# Substitutions in a minibinder against a MerR family regulator

The target, a MerR family transcriptional regulator from Bacteroidales: MALNKNKDLKMYYSISEVAKMFNVSETLLRFWEKEFPNIKPQKGGRGVRQYTKADLEQVKLVYHLVKERGMTLQGARDAIKHNTKGGINRNIEVIERLKEIRSELQAISKEMNEMV

The starting binder, 79 residues long: DLRRLRRLARRLRRADDALDEAREEVRDAPDIPPLNPGAPSSRELRYRVYGAVRRAGREIMRRLREIGGPRADELYNEQ

Predicted starting complex, target first:
């Protein structure tokens, strides 16, 4: 399936790339790093953040709770702490699958706009 | 032109099949209630997104029919 294959090739992502992926500012990502212990990207080259796929999963978790569910920072921290059955992760998986389908539909629609 | 229509119809069919598969996941995933007044529950969010995607797919099919007439449905239902 062409929806997601090329993104699996990168080992590390810059803060700029992550900000683009989630449509948030770099300042917000640095703030989330301070507020959420589960977000701890390595800093190479003295201060250059390197996000792994595992780090992206933690950003996804925070993004979902704060931006999509509308939780306060405290509420999101509590939810992450109590995510013992992985219910949050399951909800994120379902939403991401739906977003991938939406992206494919958007690509179809874009190609149709080019037809006479 | 027909080759493009066929390719788009097949892509839409695959997207619809993926959405049909996701429907049970949307229904069955655990509900996480909102912690703040006015925020959606996880169930409300899932169904909102699912519905929007389903509507987008229906709109694309309508547009394919405008372009290809009955041929769009034939190509969609191939295989």
């Amino acid at each position: 399936m062409a929806l997601n294959k090329n993104k699996d090739l990168k080992m590390y992502y810059s803060i700029s790339e992550v900000a683009k992926m989630f449509n948030v500012s770099e300042t917000l990502l640095r703030f989330w790093e301070k507020e959420f212990p589960n977000i701890k990207p390595q800093k190479g080259g003295r201060g250059v953040r390197q996000y792994t796929k595992a780090d992206l999963e933690q950003v996804k978790l925070v993004y979902h709770l704060v931006k999509e569910r509308g939780m306060t920072l405290q509420g999101a921290r509590d939810a992450i702490k109590h995510n013992t059955k992985g219910g949050i992760n399951r909800n994120i998986e379902v939403i991401e699958r739906l977003k991938e389908i939406r992206s494919e539909l958007q690509a179809i629609s874009k190609e149709m706009n080019e037809m006479v | 032109d027909l080759r493009r229509l066929r390719r788009l119809a097949r892509r839409l069919r695959r997207a619809d099949d993926a959405l049909d598969e996701a429907r049970e996941e949307v229904r069955d995933a655990p509900d996480i209630p909102p912690l703040n007044p006015g925020a959606p529950s996880s169930r409300e969010l899932r169904y909102r997104v699912y519905g929007a995607v389903r509507r987008a797919g229906r709109e694309i099919m309508r547009r394919l029919r405008e372009i290809g007439g009955p041929r769009a449905d034939e190509l969609y239902n191939e295989q």

The site follows a target helix whose hydrophobic residues, including Ile95, Leu98, Ile101, Leu105 and Ile108, are flanked by charged ones. Two binder helices lie along it, and the loop between them reaches target Arg69 and its neighbours.

All structures and binding outcomes here are computed, not measured. Each trial alters the current lead, the best design so far, which is initially the starting binder.

## Trial 1: L19K and I60V

Binder Leu19, in helix 1, touches target Ile101; binder Ile60, in helix 2, touches target Leu105, Ile108 and Ser109. Would one anticipate weaker binding after L19K and I60V?

No, comparable binding is predicted. Lys19 only grazes Ile101, while Val60 keeps Leu105 and Ile108 and adds target Met112. Small packing gains elsewhere on helix 2 may compensate.

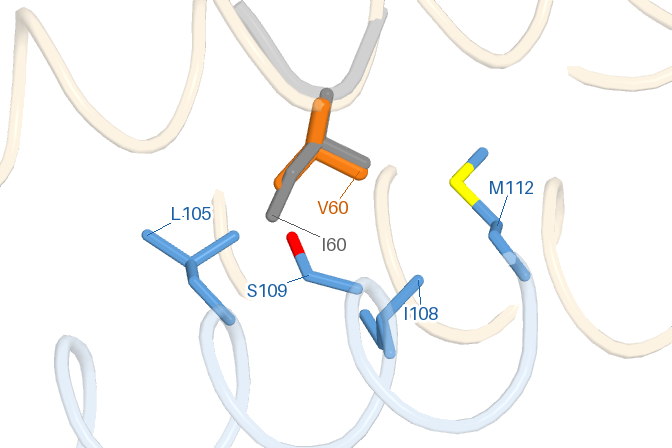
I60V beside target Leu105, Ile108, Ser109 and Met112, with the old side chain gray, the new one orange and target residues blue. Throughout, dashed lines are the polar contacts of just the one model drawn; a bond that most other predictions lack is treated as absent in the text.

## Trial 2: L35F and L45R

Binder Leu35, in the loop, rests on target Met71 and Gly75; binder Leu45, in helix 2, meets target Ile95. Is binding preserved, improved or reduced following L35F and L45R?

Preserved, by prediction. Phe35 keeps the same partners. Arg45 leaves Ile95 and approaches the like-charged target Arg69, apparently at little net cost.

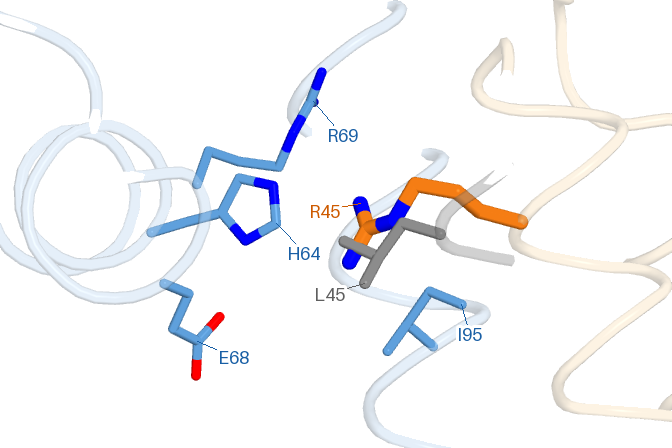
L45R near target His64, Glu68, Arg69 and Ile95.

## Trial 3: L8F and L45T

Binder Leu8, in helix 1, lies against target Glu111, and binder Leu45 against target Ile95. Does the variant with L8F and L45T hold on more tightly?

Seemingly not; its predicted grip stays similar. The larger Phe8 additionally reaches target Met112 and Met115, while the shorter Thr45 nearly loses Ile95. These changes may cancel, or both may be minor.

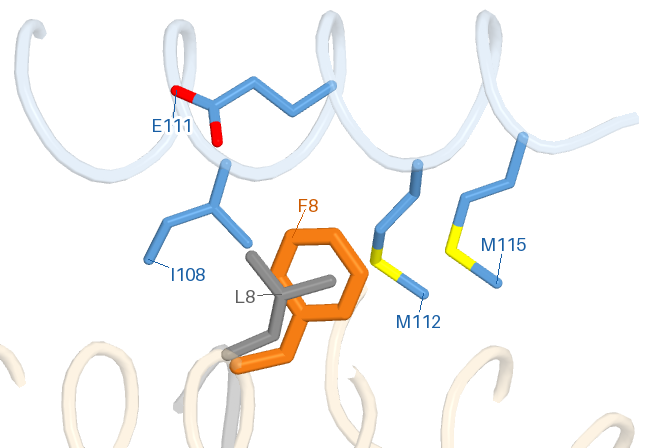
L8F beside target Ile108, Glu111, Met112 and Met115.

## Trial 4: G57I and I67V

In binder helix 2, Gly57 scarcely reaches target Leu105, and Ile67 rests on target Met115. Judge G57I with I67V: does binding drop?

No, predicted binding holds steady. Ile57 supplies a side chain against Leu105, while Val67 retreats from Met115, perhaps exchanging one hydrophobic contact for another.

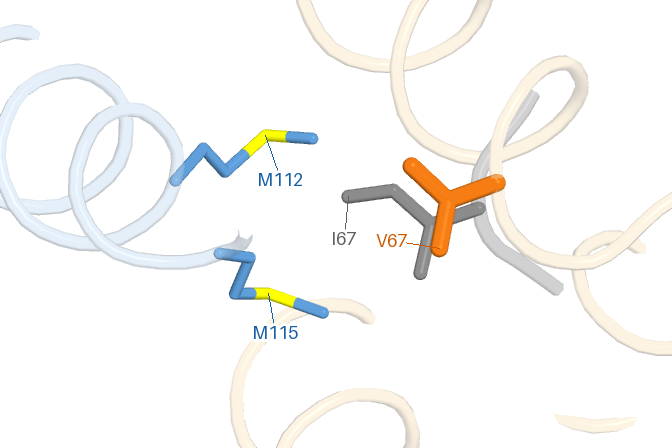
I67V near target Met112 and Met115.

## Trial 5: R7E and E21D

In binder helix 1, Arg7 forms a salt bridge with target Glu111, and Glu21 with target Arg97. Is R7E with E21D a gain or a loss?

Seemingly neither; the prediction is a wash. Neither the charge-reversed Glu7 nor the shortened Asp21 keeps a steady contact. Both bridges appear dispensable, possibly because binder Arg11 and Glu25 pair with the same target residues.

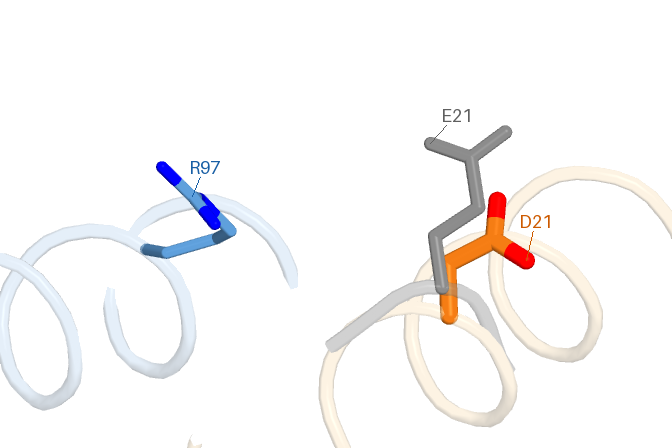
E21D near target Arg97.

## Trial 6: N36D

Binder Asn36, in the loop, hydrogen-bonds to the backbone of target Gly70. How does binding shift, if at all, with N36D?

Predicted binding doesn't shift. Asp36, lacking the amide donor, loses that bond and merely brushes target Met71 and Thr72, suggesting the bond contributes little.

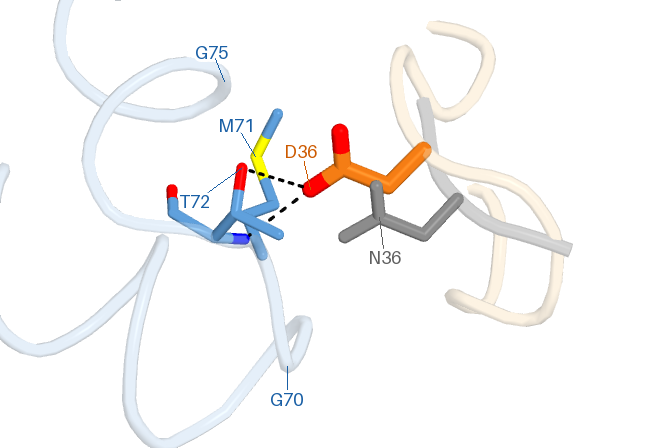
N36D near target Gly70, Met71, Thr72 and Gly75.

## Trial 7: E25V and I67L

Binder Glu25, in helix 1, pairs with target Arg90 and Arg97; binder Ile67 touches target Met115. Would one expect E25V and I67L to weaken binding?

No, similar binding is expected. Val25 trades both salt bridges for packing against target Val94, which may offset their loss. Leu67 keeps Met115.

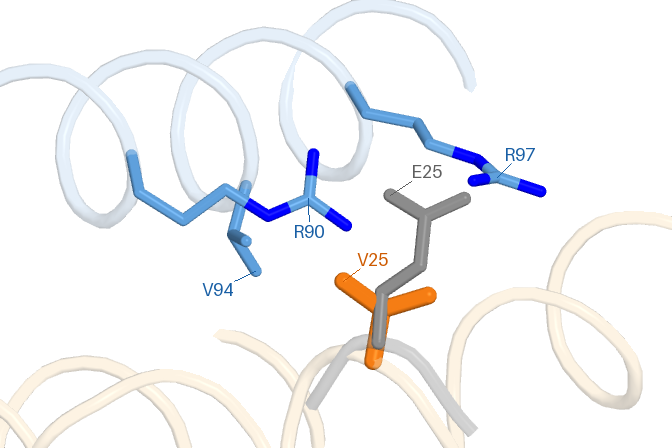
E25V beside target Arg90, Val94 and Arg97.

## Trial 8: V53W

Binder Val53, midway along helix 2, sits against target Ile101 and Arg102. Is binding preserved, improved or reduced following V53W?

Reduced, by prediction, so the substitution is dropped. Trp53 contacts target Leu98 and Arg102 and hydrogen-bonds to the Leu98 backbone, but loses Ile101. Binder Val49 also loses target Ile95, and binder Tyr50 loses Leu98. The bulky ring probably disturbs more packing than it adds.

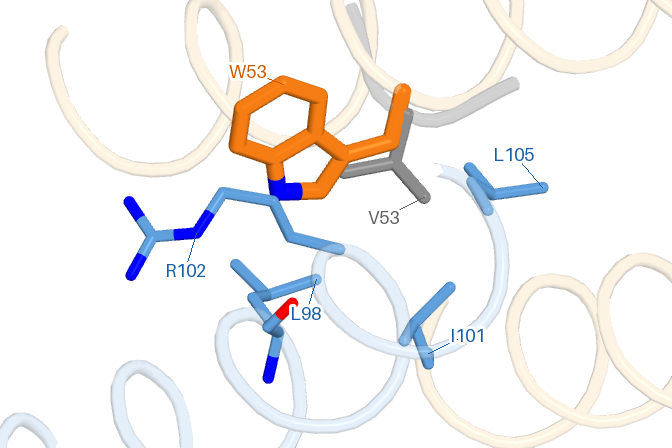
V53W among target Leu98, Ile101, Arg102 and Leu105.

## Trial 9: R7N and E25D

Binder Arg7 pairs with target Glu111, and binder Glu25 with target Arg90 and Arg97. Do R7N and E25D tighten the hold?

Seemingly not; the modelled grip stays similar. Asn7 has no steady partner, while Asp25 retains both bridges despite being shorter. Position 7 again appears not to need a positive charge.

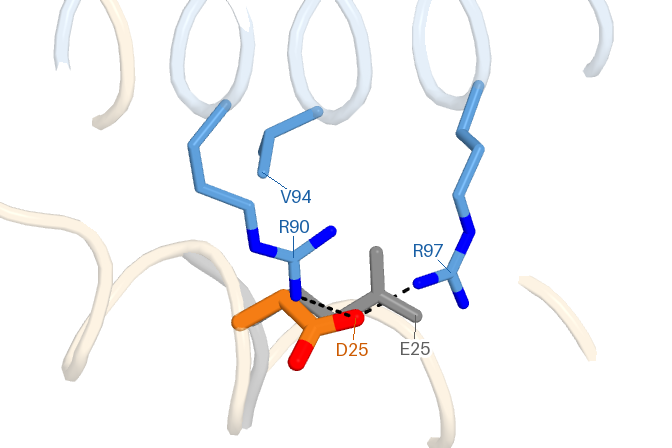
E25D beside target Arg90, Val94 and Arg97.

## Trial 10: S42A

Binder Ser42, at the start of helix 2, touches target Arg69 and hydrogen-bonds to target Asn91. Judge S42A: does binding drop?

No, computed binding holds steady. Ala42 still touches Asn91 but loses the hydrogen bond and the Arg69 contact, so the hydroxyl seems unnecessary in this design.

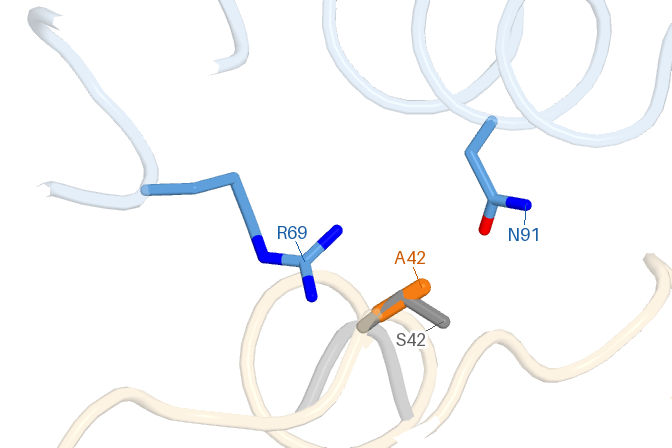
S42A near target Arg69 and Asn91.

## Trial 11: E21Y and L45F

Binder Glu21 pairs with target Arg97, and binder Leu45 meets target Ile95. Would you call E21Y with L45F a gain or a loss?

Neither, as predicted here. Tyr21 makes no lasting contact, whereas Phe45 spreads across target His64, Glu68, Arg69 and Ile95. The contacts alone don't explain why this broader packing brings no net benefit.

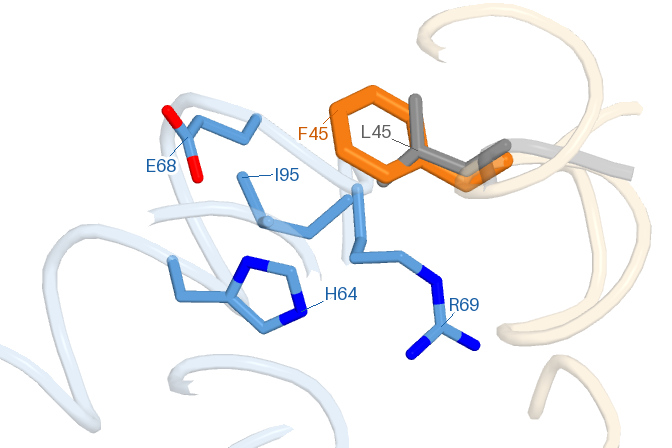
L45F beside target His64, Glu68, Arg69 and Ile95.

## Trial 12: R4H and R46H

Binder Arg4, in helix 1, bridges target Glu111 and Glu114 and touches Met115. Binder Arg46, in helix 2, hydrogen-bonds to target Asn91 and lies against Val94 and Ile95. How does binding shift with R4H and R46H?

No shift is predicted. His4 hydrogen-bonds to Glu111 and keeps Met115; His46 bonds to the Asn91 backbone and keeps Val94. Histidine's polar ring may replace enough of each arginine's role.

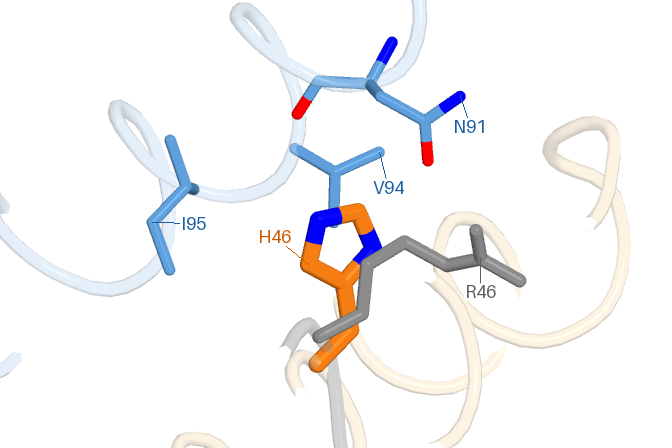
R46H near target Asn91, Val94 and Ile95.

## Trial 13: A22V

Binder Ala22, in helix 1, rests against target Arg97. Would one anticipate A22V binding less well than the current lead?

No, comparable binding is predicted. Val22 keeps Arg97, and its extra carbons find no new partner, which may be why little changes.

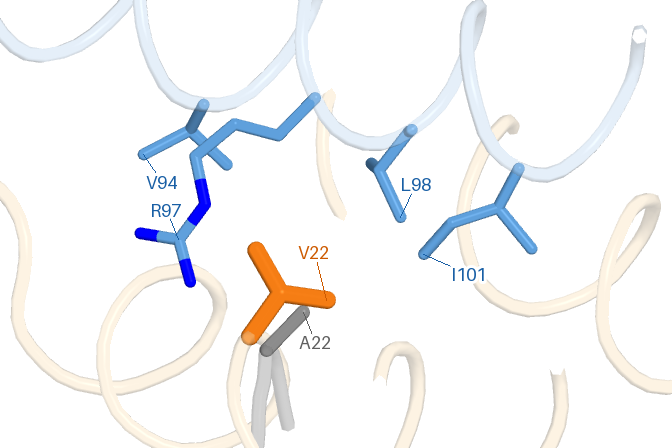
A22V near target Val94, Arg97, Leu98 and Ile101.

## Trial 14: I60M

Binder Ile60 contacts target Leu105, Ile108 and Ser109. Is binding preserved, improved or reduced following I60M?

Preserved, in the computation. Met60 keeps Leu105 and Ser109 but loses Ile108. Together with the earlier valine, this suggests that several hydrophobic shapes fit here.

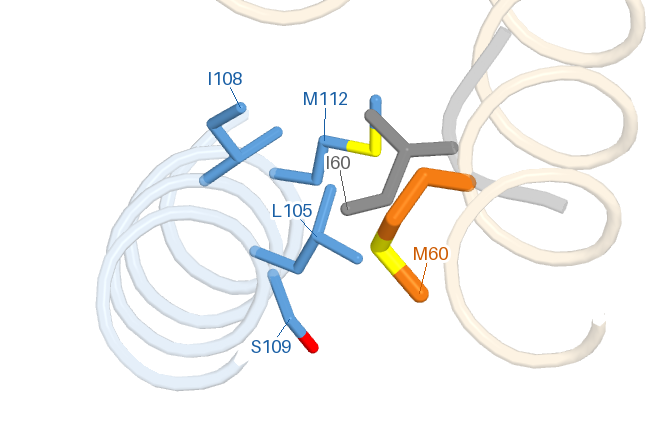
I60M beside target Leu105, Ile108, Ser109 and Met112.

## Trial 15: I32D and N36D

In the binder loop, Ile32 touches target Arg69, Gly87 and Ile88, and its backbone hydrogen-bonds to Arg69. Binder Asn36 bonds to the backbone of target Gly70. Does the variant with I32D and N36D hold on more tightly?

Seemingly yes: predicted binding improves, and this becomes the current lead. Asp32 forms a salt bridge with Arg69. Asp36 lies against target Met71 and hydrogen-bonds to the backbone and side chain of target Thr72, while binder Ser42 gains a bond to Arg69.

The carboxylates plausibly suit this patch of positive charge and hydrogen-bond donors. N36D alone is neutral, so I32D appears necessary for the gain, though it may need Asp36 alongside it.

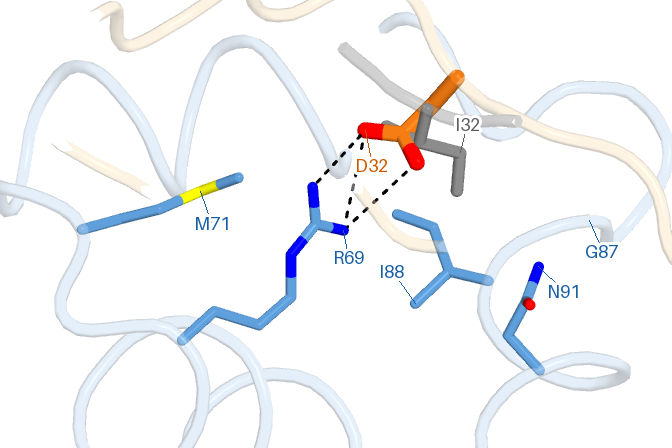
I32D near target Arg69, Met71, Gly87, Ile88 and Asn91.

## Trial 16: P40M

Binder Pro40, late in the loop, hydrogen-bonds through its backbone to target Arg69. Judge P40M, added to the two aspartates: does binding drop?

No, predicted binding climbs, and P40M joins the current lead. Met40 keeps that bond, adds a backbone-to-backbone bond with Arg69 and lies against it. Proline has no backbone NH to donate, so the gain may come from freeing that group, from methionine's packing, or both.

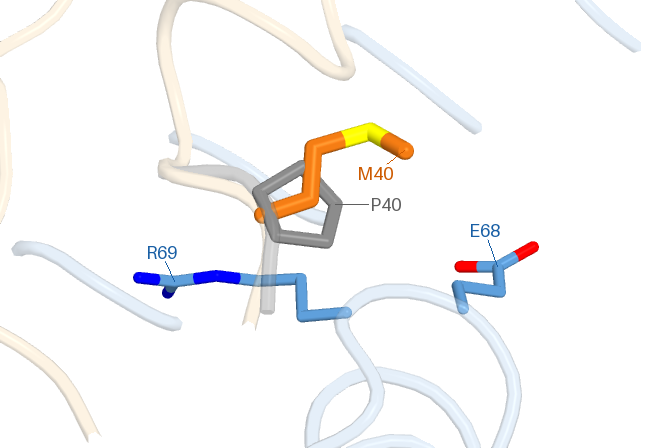
P40M beside target Glu68 and Arg69.

## Trial 17: L35M and R63D

Binder Leu35 now only skims target Met71. Binder Arg63, in helix 2, hydrogen-bonds to target Ser109 and Asn113 and touches Met112. Is L35M with R63D a gain or a loss?

Seemingly a wash for predicted binding. Met35 reaches target Asp78; Asp63 keeps Met112 but loses the hydrogen bonds. Those bonds may matter little, or new packing may compensate.

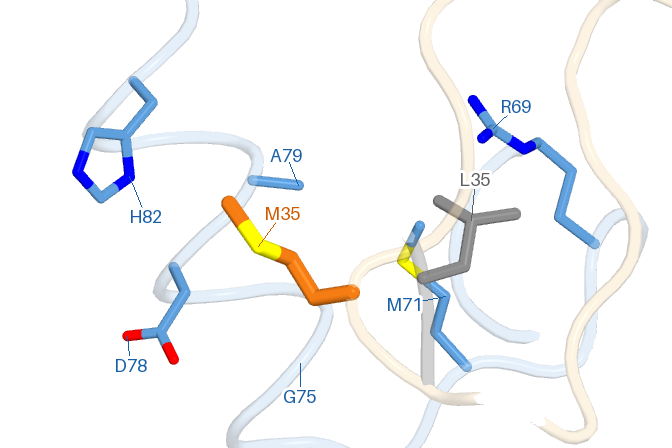
L35M near target Met71, Gly75, Asp78 and Ala79.

## Trial 18: G51S

Binder Gly51, in helix 2, has no stable target contact. How does binding shift, if at all, with G51S?

Computed binding doesn't shift. Ser51 also has no partner, probably because it sits away from the interface.

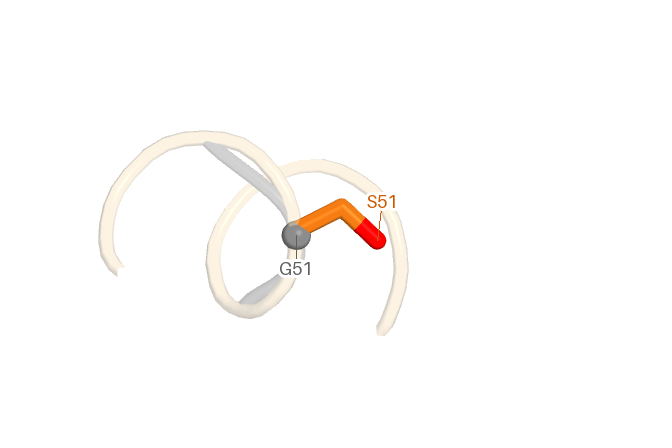
G51S, with no target residue close enough to draw.

## Trial 19: A18L and L64E

Binder Ala18, in helix 1, meets target Ile101; binder Leu64, in helix 2, meets target Met112. Would one anticipate weaker binding after A18L and L64E?

Yes, far weaker binding is predicted, and the binder adopts a different pose. Leu18 still touches Ile101, but Glu64 now hydrogen-bonds to target His64, pairs with target Arg69 and contacts target Ile95. A charge may be unwelcome against Met112, or leucine may crowd Ile101; this trial cannot separate the two.

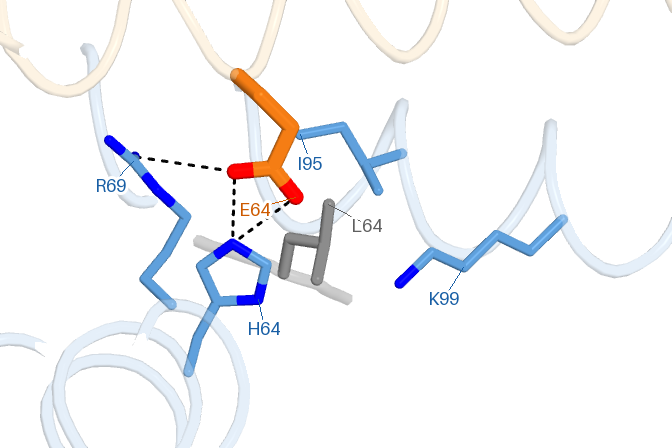
L64E, with the old binder laid onto the new pose, near target His64, Arg69, Ile95 and Lys99.

## The resulting design

The best design carries I32D, N36D and P40M, and is predicted to bind far better than the start, with a confidently modelled interface.

Its sequence: DLRRLRRLARRLRRADDALDEAREEVRDAPDDPPLDPGAMSSRELRYRVYGAVRRAGREIMRRLREIGGPRADELYNEQ

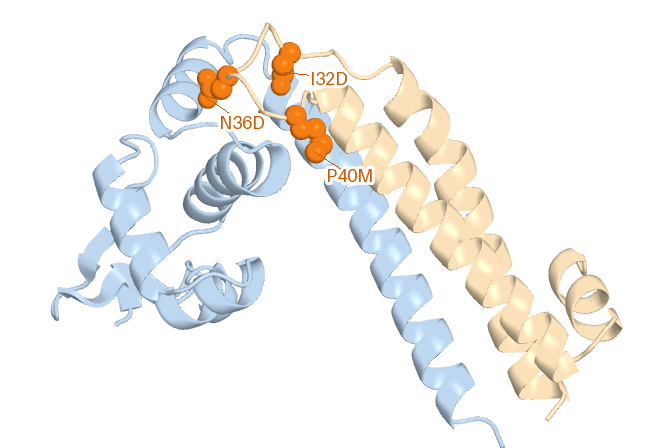
The final complex, with the target pale blue, the binder pale orange and the side chains changed from the start as orange spheres.

## What this target wants

The predictions favor a binder loop that engages target Arg69 through Thr72: aspartates together at 32 and 36, and methionine at 40, offering both packing and a backbone donor.

Along the target helix, they favor retaining the hydrophobic contacts of binder Ala18, Val26, Val49, Tyr50, Val53, Ile60 and Leu64, although 26, 49 and 50 are untested. Position 60 accepts several nonpolar shapes, and the salt bridges from binder positions 7, 21 and 25 appear replaceable. The predictions argue against tryptophan's bulk at 53, and most strongly against combining leucine at 18 with glutamate at 64.